# Designing an antibody against a NIPSNAP family protein

Our target was a NIPSNAP family protein from Micromonosporaceae.

Target sequence: MITCVVHYVIDPAQIEAFERFAREWMRLVAKHGGVHHGYFLPAEGASDRAEALFSFESLAAYERYRTRFGNDPEFVAADQIREDSGCVLRYERTFMRPFLPST

Starting antibody Fv: VH: EVQLVESGGGLVQPGGSLRLSCAASGFNLSGFYIHWVRQAPGKGLEWVAVVGRGGRKTNYADSVKGRFTISADTSKNTAYLQMNSLRAEDTAVYYCSRGADGIDNLMDYWGQGTLVTVSS VL: DIQMTQSPSSLSASVGDRVTITCRASQDISNFLAWYQQKPGKAPKLLIYSASILKSGVPSRFSGSRSGTDFTLTISSLQPEDFATYYCQQDRYGSYVWTFGQGTKVEIK

Predicted complex (target, then binder):
């Protein structure tokens, strides 16, 4: 299993649009075989940083997910929230091996 | 299967015009970015233009700005590059490529290219 | 304006050699860098994206790395099919401009 960690720099004036984007993105990652671990939004400290984590079985599974989401109208609509609002100013994506608590 | 097919290349005089087509199959153009990338004979790759999802946002390399126009017709699943005021330095093979999204720019699929020759 | 400076412009190597190609960005591009392979008469083929992630189906002898604005493509043991031209390409988020390096031709010695 591999976890994608996304480090966002967001526009604080567009936080409501970012939340709409994130809500849709969490659902759509699950629809397409991923496990989304949630978005972590500004609370105290910097007002412009957010984090998101989601996992796939492998990098190959992640790659198939990426090549398919443009064909899902729901993904396209969700990504338009980001494009239209300008809520994401920058991001960096890293892939990490998960070491999670037992359930 | 995902496929991109360029057409419309040919011989044209300096100052002339051509329109290139990039016919997409196996995916919906409205969900992806389309790029034009050119390669002059014996030279490297040069990015030329982009059109965003559903034709919404475009940009151009400085070398072609004001002369070239990229567009998309989602009903025909085809992107276009209108090339005006052509110059000898525009001579190249023109590729279209698909960007998986505009964030990572995974130009994961490319056409075979179409040759444009600008000469007297 | 983000410029990509790729080096060397060409190199000669033998089958089995370790080959290293570098690309320097003129400003911070995070990990938004891809590597492409192009053989004569063919379209480019994506090898590596996000600086270090191998595209599915690309042999594990290929690897990518980043140190600040310096990016490296390594072929750990060159094979006959690896003689080609390699390009780096930046796609920094928000710039809406894509820039290729000049290319590195890998030739048989």
């Amino acid at each position: 299993m591999i976890t994608c960690v996304v480090h966002y720099v967001i526009d604080p004036a567009q936080i409501e649009a970012f939340e709409r984007f994130a809500r849709e993105w969490m659902r759509l990652v699950a629809k397409h075989g991923g496990v989304h671990h949630g978005y972590f939004l500004p609370a105290e400290g910097a007002s412009d940083r957010a984090e998101a984590l989601f996992s796939f079985e492998s990098l190959a599974a992640y790659e198939r997910y990426r090549t398919r989401f443009g064909n899902d109208p729901e993904f396209v609509a969700a990504d338009q929230i980001r494009e239209d609002s300008g809520c994401v100013l920058r991001y960096e994506r890293t892939f990490m091996r998960p070491f999670l608590p037992s359930t | 299967e995902v496929q991109l097919v360029e057409s419309g290349g040919g011989l044209v005089q300096p100052g002339g015009s051509l329109r290139l087509s990039c016919a997409a199959s196996g995916f919906n153009l409205s969900g992806f970015y389309i790029h034009w990338v050119r390669q002059a004979p014996g030279k490297g790759l040069e990015w030329v233009a982009v059109v965003g999802r559903g034709g919404r946002k475009t940009n151009y390399a400085d070398s072609v700005k004001g002369r070239f126009t990229i567009s998309a017709d989602t009903s025909k699943n085809t992107a276009y590059l209108q090339m005006n005021s052509l110059r000898a330095e525009d001579t190249a093979v023109y590729y279209c490529s698909r960007g998986a999204d505009g964030i990572d720019n995974l130009m994961d699929y490319w056409g075979q290219g179409t040759l444009v020759t600008v000469s007297s | 304006d983000i410029q990509m400076t790729q080096s060397p412009s060409s190199l000669s190597a033998s089958v089995g050699d370790r080959v290293t190609i570098t690309c320097r960005a003129s400003q911070d591009i995070s990990n938004f860098l891809a590597w492409y392979q192009q053989k004569p008469g063919k379209a480019p083929k994506l090898l590596i994206y996000s600086a270090s992630i191998l595209k599915s189906g690309v042999p594990s002898r290929f690897s990518g790395s980043r140190s600040g604005t310096d990016f490296t493509l390594t072929i750990s043991s060159l094979q006959p099919e690896d003689f080609a031209t390699y390009y780096c390409q930046q796609d920094r988020y928000g710039s809406y401009v894509w820039t290729f390096g000049q290319g590195t031709k890998v030739e048989i010695k």

Every structure and binding effect you will meet here was predicted, and none was measured.

## CDR-H3, CDR-L1 and CDR-L2

We began with two substitutions, H:I103->F in CDR-H3 and L:F32->H in CDR-L1. (H: and L: mark the heavy and light chains, each numbered sequentially; residues without a prefix are the target's.) The isoleucine had rested against R82 and Y91, and the light-chain phenylalanine against Y91. The pair rendered the binder more potent in the prediction, and we kept both. H:F103 now reached R93 as well, with a backbone hydrogen bond to Y91, while L:H32 hydrogen-bonded to the backbone of Y91. An aromatic face suits arginine and tyrosine neighbours, and histidine can satisfy an exposed strand edge, so either may have helped.

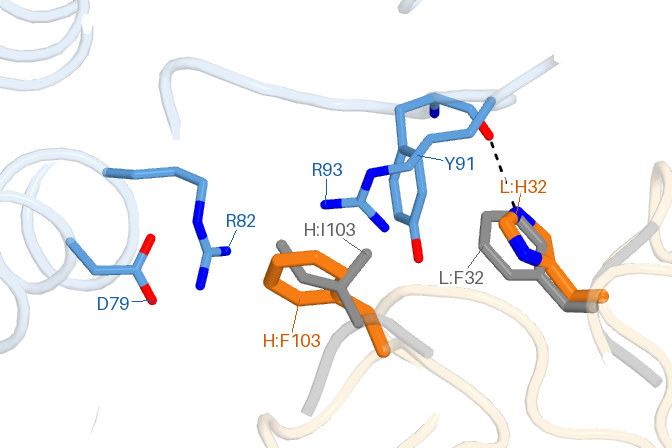
H:I103->F and L:F32->H near D79, R82, Y91 and R93, with old side chains in gray, new ones in orange and target residues in blue. Only one of the repeated predictions is pictured each time, with dashes for its possible hydrogen bonds; the description keeps to bonds found in a majority of the models.

Next came H:D104->E with L:K55->I. The aspartate had formed salt bridges with R66 and R93 and a hydrogen bond with Y91; the lysine, in CDR-L2, had paired with E63. Applied to this binder, the two were predicted to be roughly neutral, and we left them behind. The glutamate held on to R93 and Y91 but not R66, the isoleucine only grazed E63, and L:Y49 lost E63 too. Apparently the interface could absorb these losses.

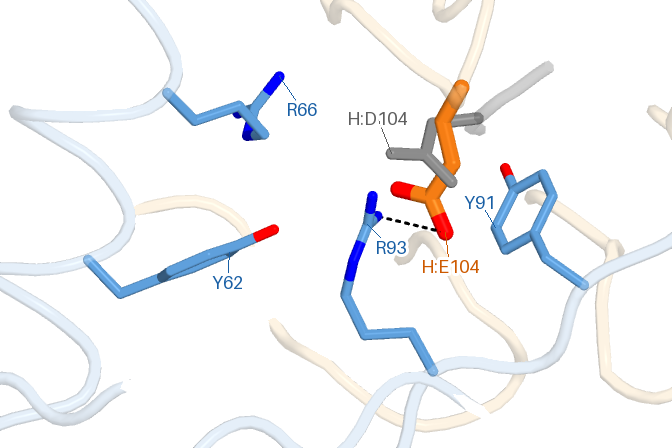
H:D104->E with Y62, R66, Y91 and R93.

The following step was H:D108->L, at a CDR-H3 position with no consistent hold on the target. Predicted affinity improved, and this three-substitution variant became the best design so far. The leucine merely brushed T67, so the contacts do not explain the gain. Shedding a charge near the interface, or reshaping the base of the loop, might have helped.

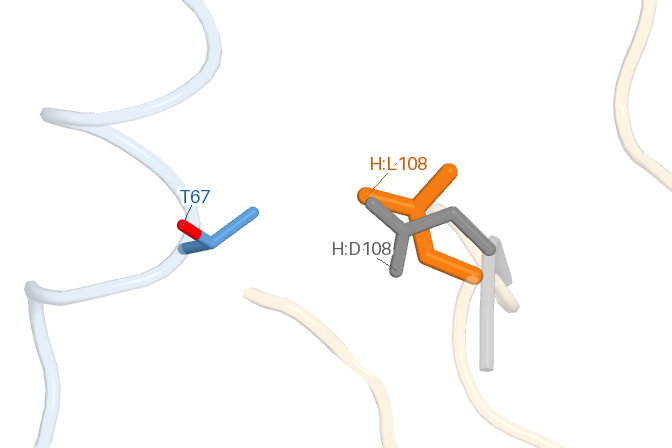
H:D108->L beside T67.

## CDR-H1 and CDR-L3

Now consider H:G31->M in CDR-H1, where the glycine had only skimmed G70 and V76. The computed binding call was a large loss. The methionine did make contact with N71, P73 and V76, but H:R53 ended up near the like-charged R82, and H:F103 and H:D104 each gave up an interaction. Making room for a side chain may have disturbed the wider fit.

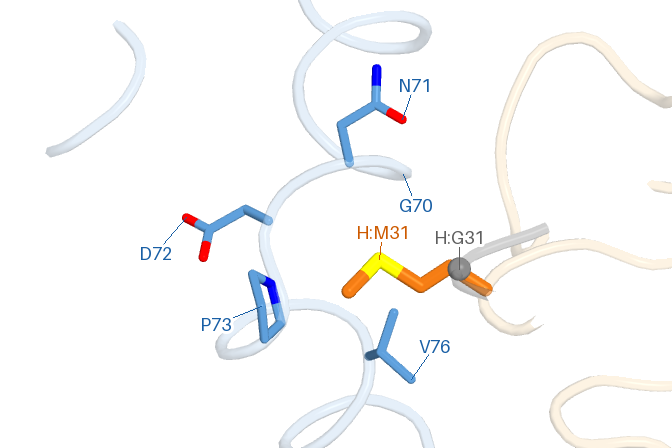
H:G31->M with G70, N71, D72, P73 and V76.

In CDR-L3 we tried L:Y93->L. This tyrosine had lain along V88, L89, R90 and Y91, with hydrogen bonds to R82 and the backbone of V88. For modelled binding, the substitution was harmful. Leucine touched only Y91, presumably because it had neither the reach to cover that stretch nor a hydroxyl to anchor it.

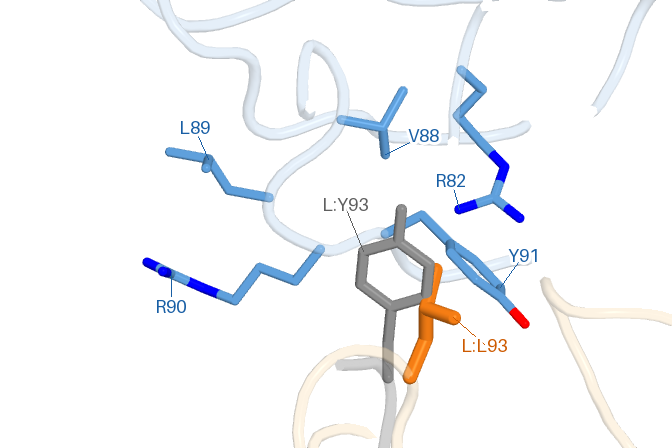
L:Y93->L with R82, V88, L89, R90 and Y91.

We returned to the glycine that skimmed G70 and V76 with H:G31->T. Predicted binding went down sharply. Threonine nestled against both residues and hydrogen-bonded to the backbone of G70, yet H:R53 again sat close to R82. Two quite different side chains had now added local contacts and fared badly, which suggests that glycine's small size or backbone freedom mattered here.

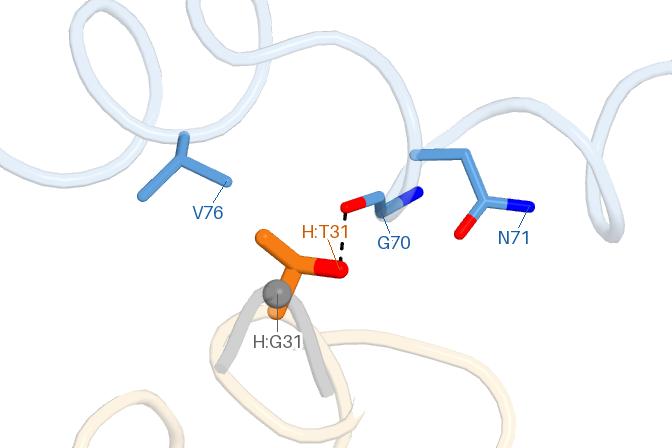
H:G31->T with G70, N71 and V76.

## The loops facing the helices

The next step combined H:G102->P with L:S56->Y. The glycine had lightly touched D79 and R82; the serine had sat against A60 and hydrogen-bonded to E63 through both backbone and side chain. The pair left the binder neither more nor less potent in the model, and was not kept. Proline grazed R82, and tyrosine retained A60 and the backbone bond. H:D101 gained a salt bridge to R93 while CDR-H3 lost contact with F21 and F69, so gains and losses may have cancelled.

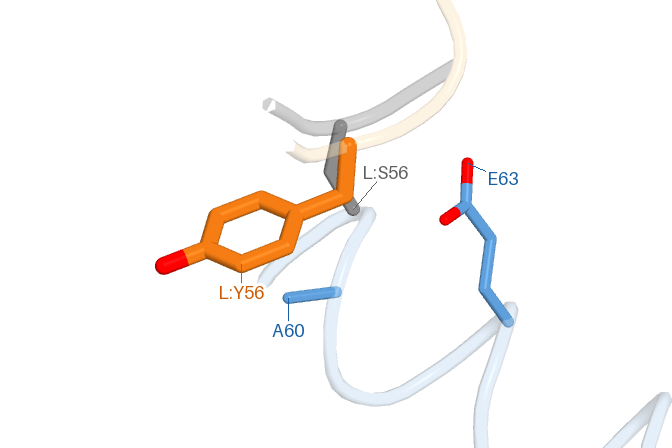
L:S56->Y beside A60 and E63.

Then we tried H:R53->N in CDR-H2 together with L:H32->L. The arginine had leaned on V76 and formed a salt bridge with D79, and the histidine had bonded to the backbone of Y91. This combination was predicted to be detrimental. Asparagine found a hydrogen bond to E83 instead, and leucine touched Y91 without bonding to it. Losing either the charge pair or the bond to the strand could account for the decline.

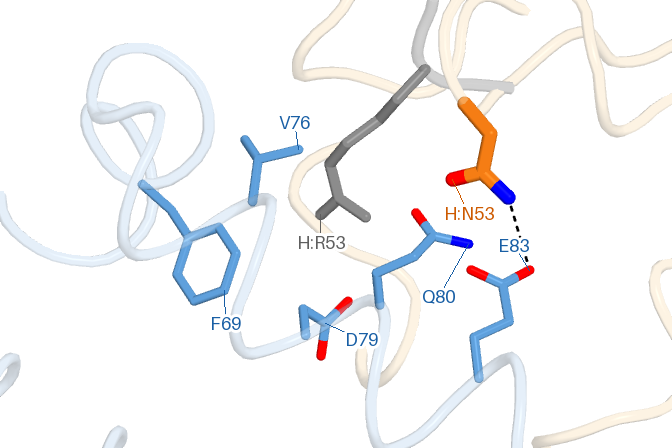
H:R53->N with F69, V76, D79, Q80 and E83.

## Around Y91 and R82

What about L:S30->G? This CDR-L1 serine had only fleeting contact with Y91 and E92. Removing its side chain left predicted affinity about as it was, and we kept the serine. Glycine still brushed E92, and neighbouring L:N31 gained a backbone hydrogen bond to it. The serine had probably contributed little.

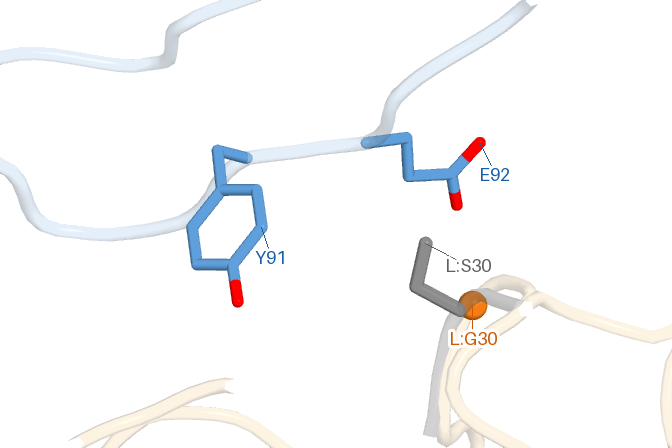
L:S30->G beside Y91 and E92.

Next we made H:F103->D and L:H32->D. In the best design so far, the phenylalanine lay against F21, R82 and Y91, and both residues hydrogen-bonded to Y91. The computed call was a heavy loss. H:D103 formed salt bridges with R82 and R93 but gave up the ring's packing, and L:D32 hardly reached Y91. Charges are costly to strip of water, and the new pairs probably did not repay that cost and the lost aromatic contact, though we cannot divide the blame.

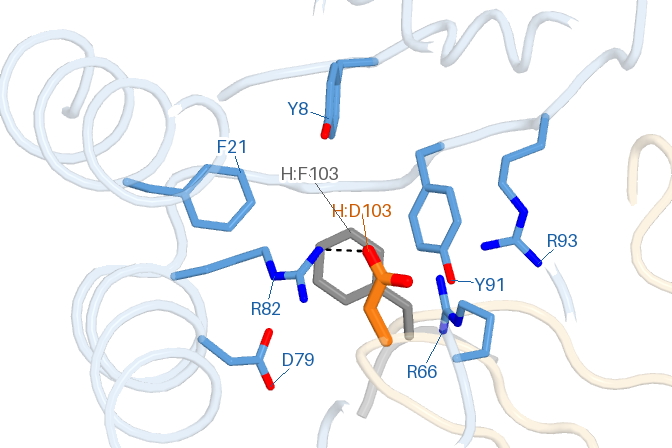
H:F103->D with Y8, F21, R66, D79, R82, Y91 and R93.

We then paired H:R98->N with H:G102->E. The arginine had hydrogen-bonded to the backbone of T67, while the glycine had just reached D79 and R82. For predicted binding, the pair was inconsequential, and we did not adopt it. Glutamate made a salt bridge with R82, but asparagine let go of the target and H:Y33 lost its bond to E83. This may have been an even trade.

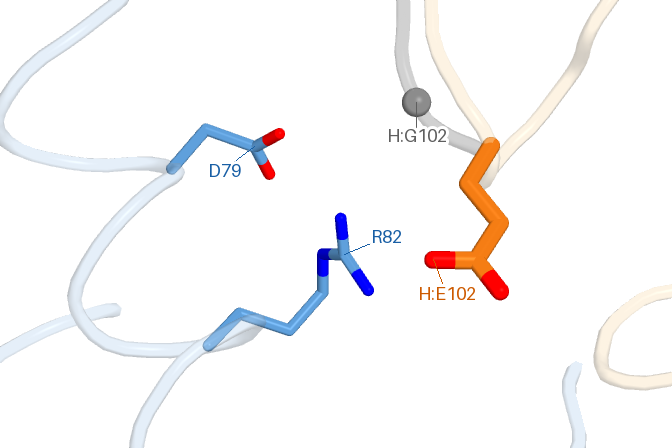
H:G102->E near D79 and R82.

Another step took two neighbours, H:F103->N and H:D104->K. The ring had contacted F21, R82 and Y91, and the aspartate had engaged R66, R93 and Y91. Predicted binding fell steeply. The variant could not be placed reliably on the target, so we have no new contacts to read. Plausibly, lysine was repelled by the two arginines just as asparagine removed the aromatic surface next door.

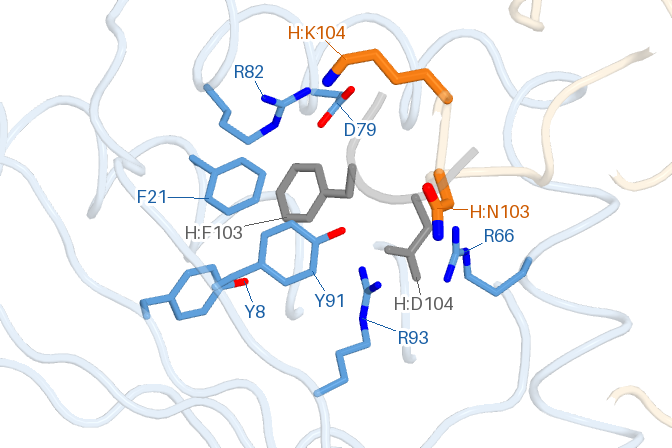
H:F103->N and H:D104->K overlaid on the earlier design's pose, with Y8, F21, R66, D79, R82, Y91 and R93.

We also tried H:F103->D with L:H32->Y, again replacing the two rings that met Y91. These rendered the binder far less potent in the prediction. Tyrosine preserved the bond to the Y91 backbone and added contact with E92. The aspartate paired with R82 and R93, but also sat near the like-charged D79. Since tyrosine kept the histidine's contacts, suspicion falls mainly on the aspartate, although it was never tested alone.

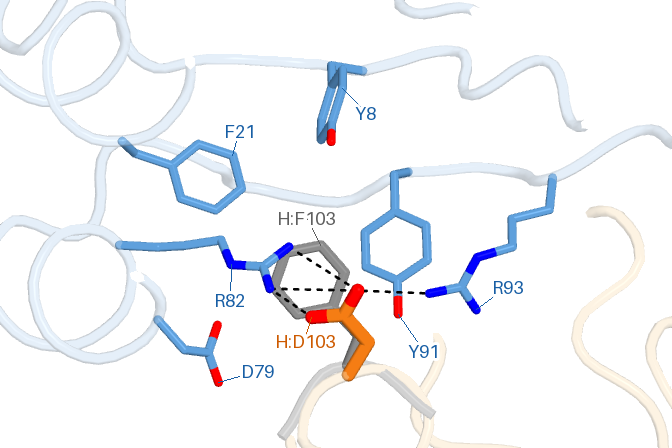
H:F103->D with Y8, F21, D79, R82, Y91 and R93.

## The light-chain loops

Back in CDR-L2 we made L:K55->A. In the best design so far, this lysine only grazed E63. The substitution was predicted to be detrimental to binding. Alanine remained marginally in touch with E63, while L:Y49 lost its hold on that residue. But L:Y49 had also let go in the roughly neutral step containing L:K55->I, so that is no full explanation. Side-chain bulk may have mattered, or H:D104->E may have compensated in the earlier step.

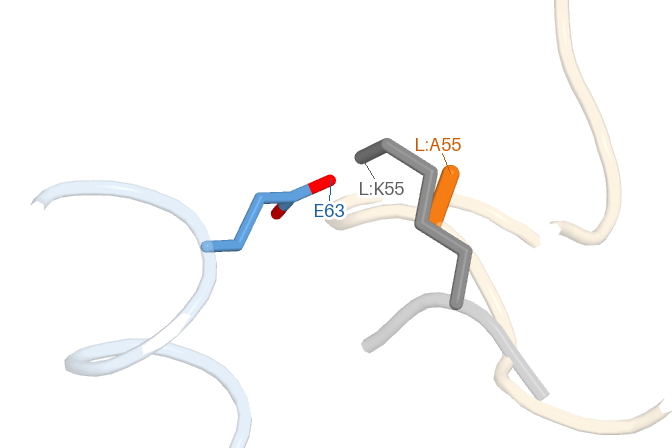
L:K55->A beside E63.

With L:S30->L we revisited the serine on the fringe of Y91 and E92. Predicted affinity stayed essentially as it was, and the serine remained. Leucine settled against R90 and E92 to no evident benefit. With glycine and leucine both tolerated, this position seemed largely indifferent to size.

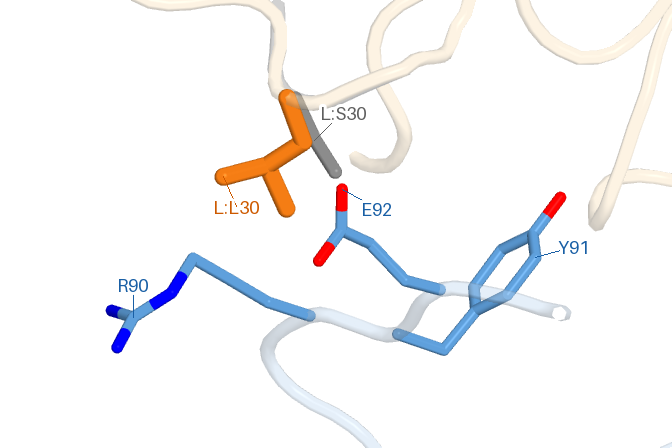
L:S30->L with R90, Y91 and E92.

We then combined L:H32->D with L:Y93->F. The histidine had bonded to the Y91 backbone; the tyrosine had covered V88 through Y91 and bonded to R82 and V88. The modelled binding call was a large loss. Phenylalanine kept the broad contact but neither hydrogen bond, and aspartate disengaged from the target. Both substitutions removed polar anchors around the same strand, and either or both could have been responsible.

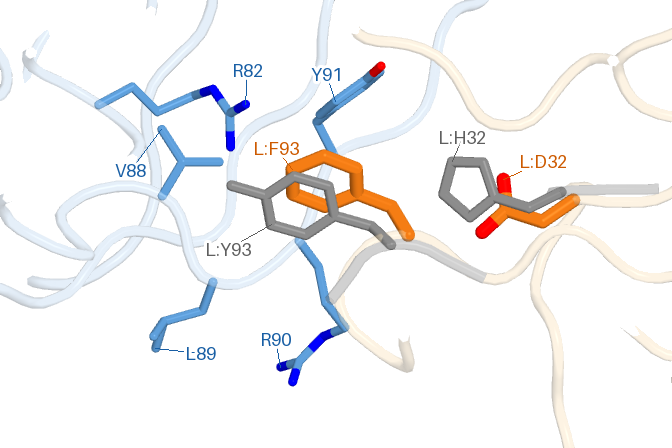
L:Y93->F and L:H32->D with R82, V88, L89, R90 and Y91.

## The whole interface

The best design overall carried H:I103->F, L:F32->H and H:D108->L. It was predicted to bind far better than the starting antibody, with a confidently modelled interface.

Final design: VH: EVQLVESGGGLVQPGGSLRLSCAASGFNLSGFYIHWVRQAPGKGLEWVAVVGRGGRKTNYADSVKGRFTISADTSKNTAYLQMNSLRAEDTAVYYCSRGADGFDNLMLYWGQGTLVTVSS VL: DIQMTQSPSSLSASVGDRVTITCRASQDISNHLAWYQQKPGKAPKLLIYSASILKSGVPSRFSGSRSGTDFTLTISSLQPEDFATYYCQQDRYGSYVWTFGQGTKVEIK

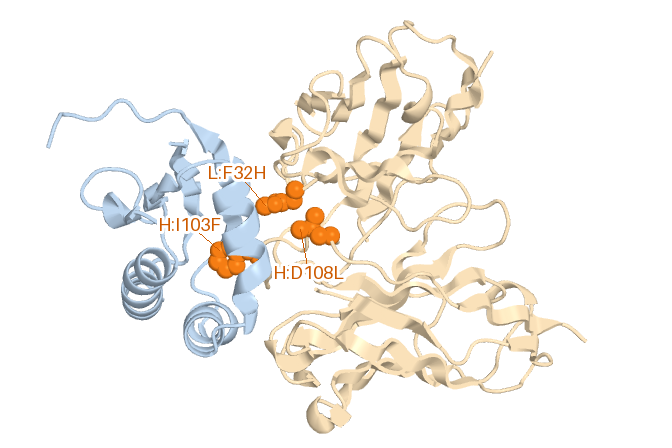
The final complex, with the target in pale blue, the binder in pale orange and the side chains that differ from the start as orange spheres.

So what does this target want? Around Y91, the predictions favored rings and hydrogen bonds: phenylalanine at H:103 against F21, R82 and Y91, histidine at L:32 bonding to the strand's backbone, and tyrosine at L:93 spanning V88 to Y91. The evidence for the first two came only from paired substitutions.

Around that centre, the favored design matched charges. An acid at H:104 faced R66 and R93, and H:R53 faced D79. H:D101 with R66, H:R56 with D84 and L:R66 with E92 added further pairs, though we never varied them. The predictions also preferred glycine at H:31, leucine over aspartate at H:108 and lysine over alanine at L:55, while L:30 was permissive.

They argued against the side chains tried at H:31 and against replacing L:Y93 with leucine. With the caution that paired substitutions deserve, they also disfavored small polar residues at H:103, aspartate at L:32 and a positive charge at H:104. Extra contacts and new salt bridges did not by themselves mean better predicted binding.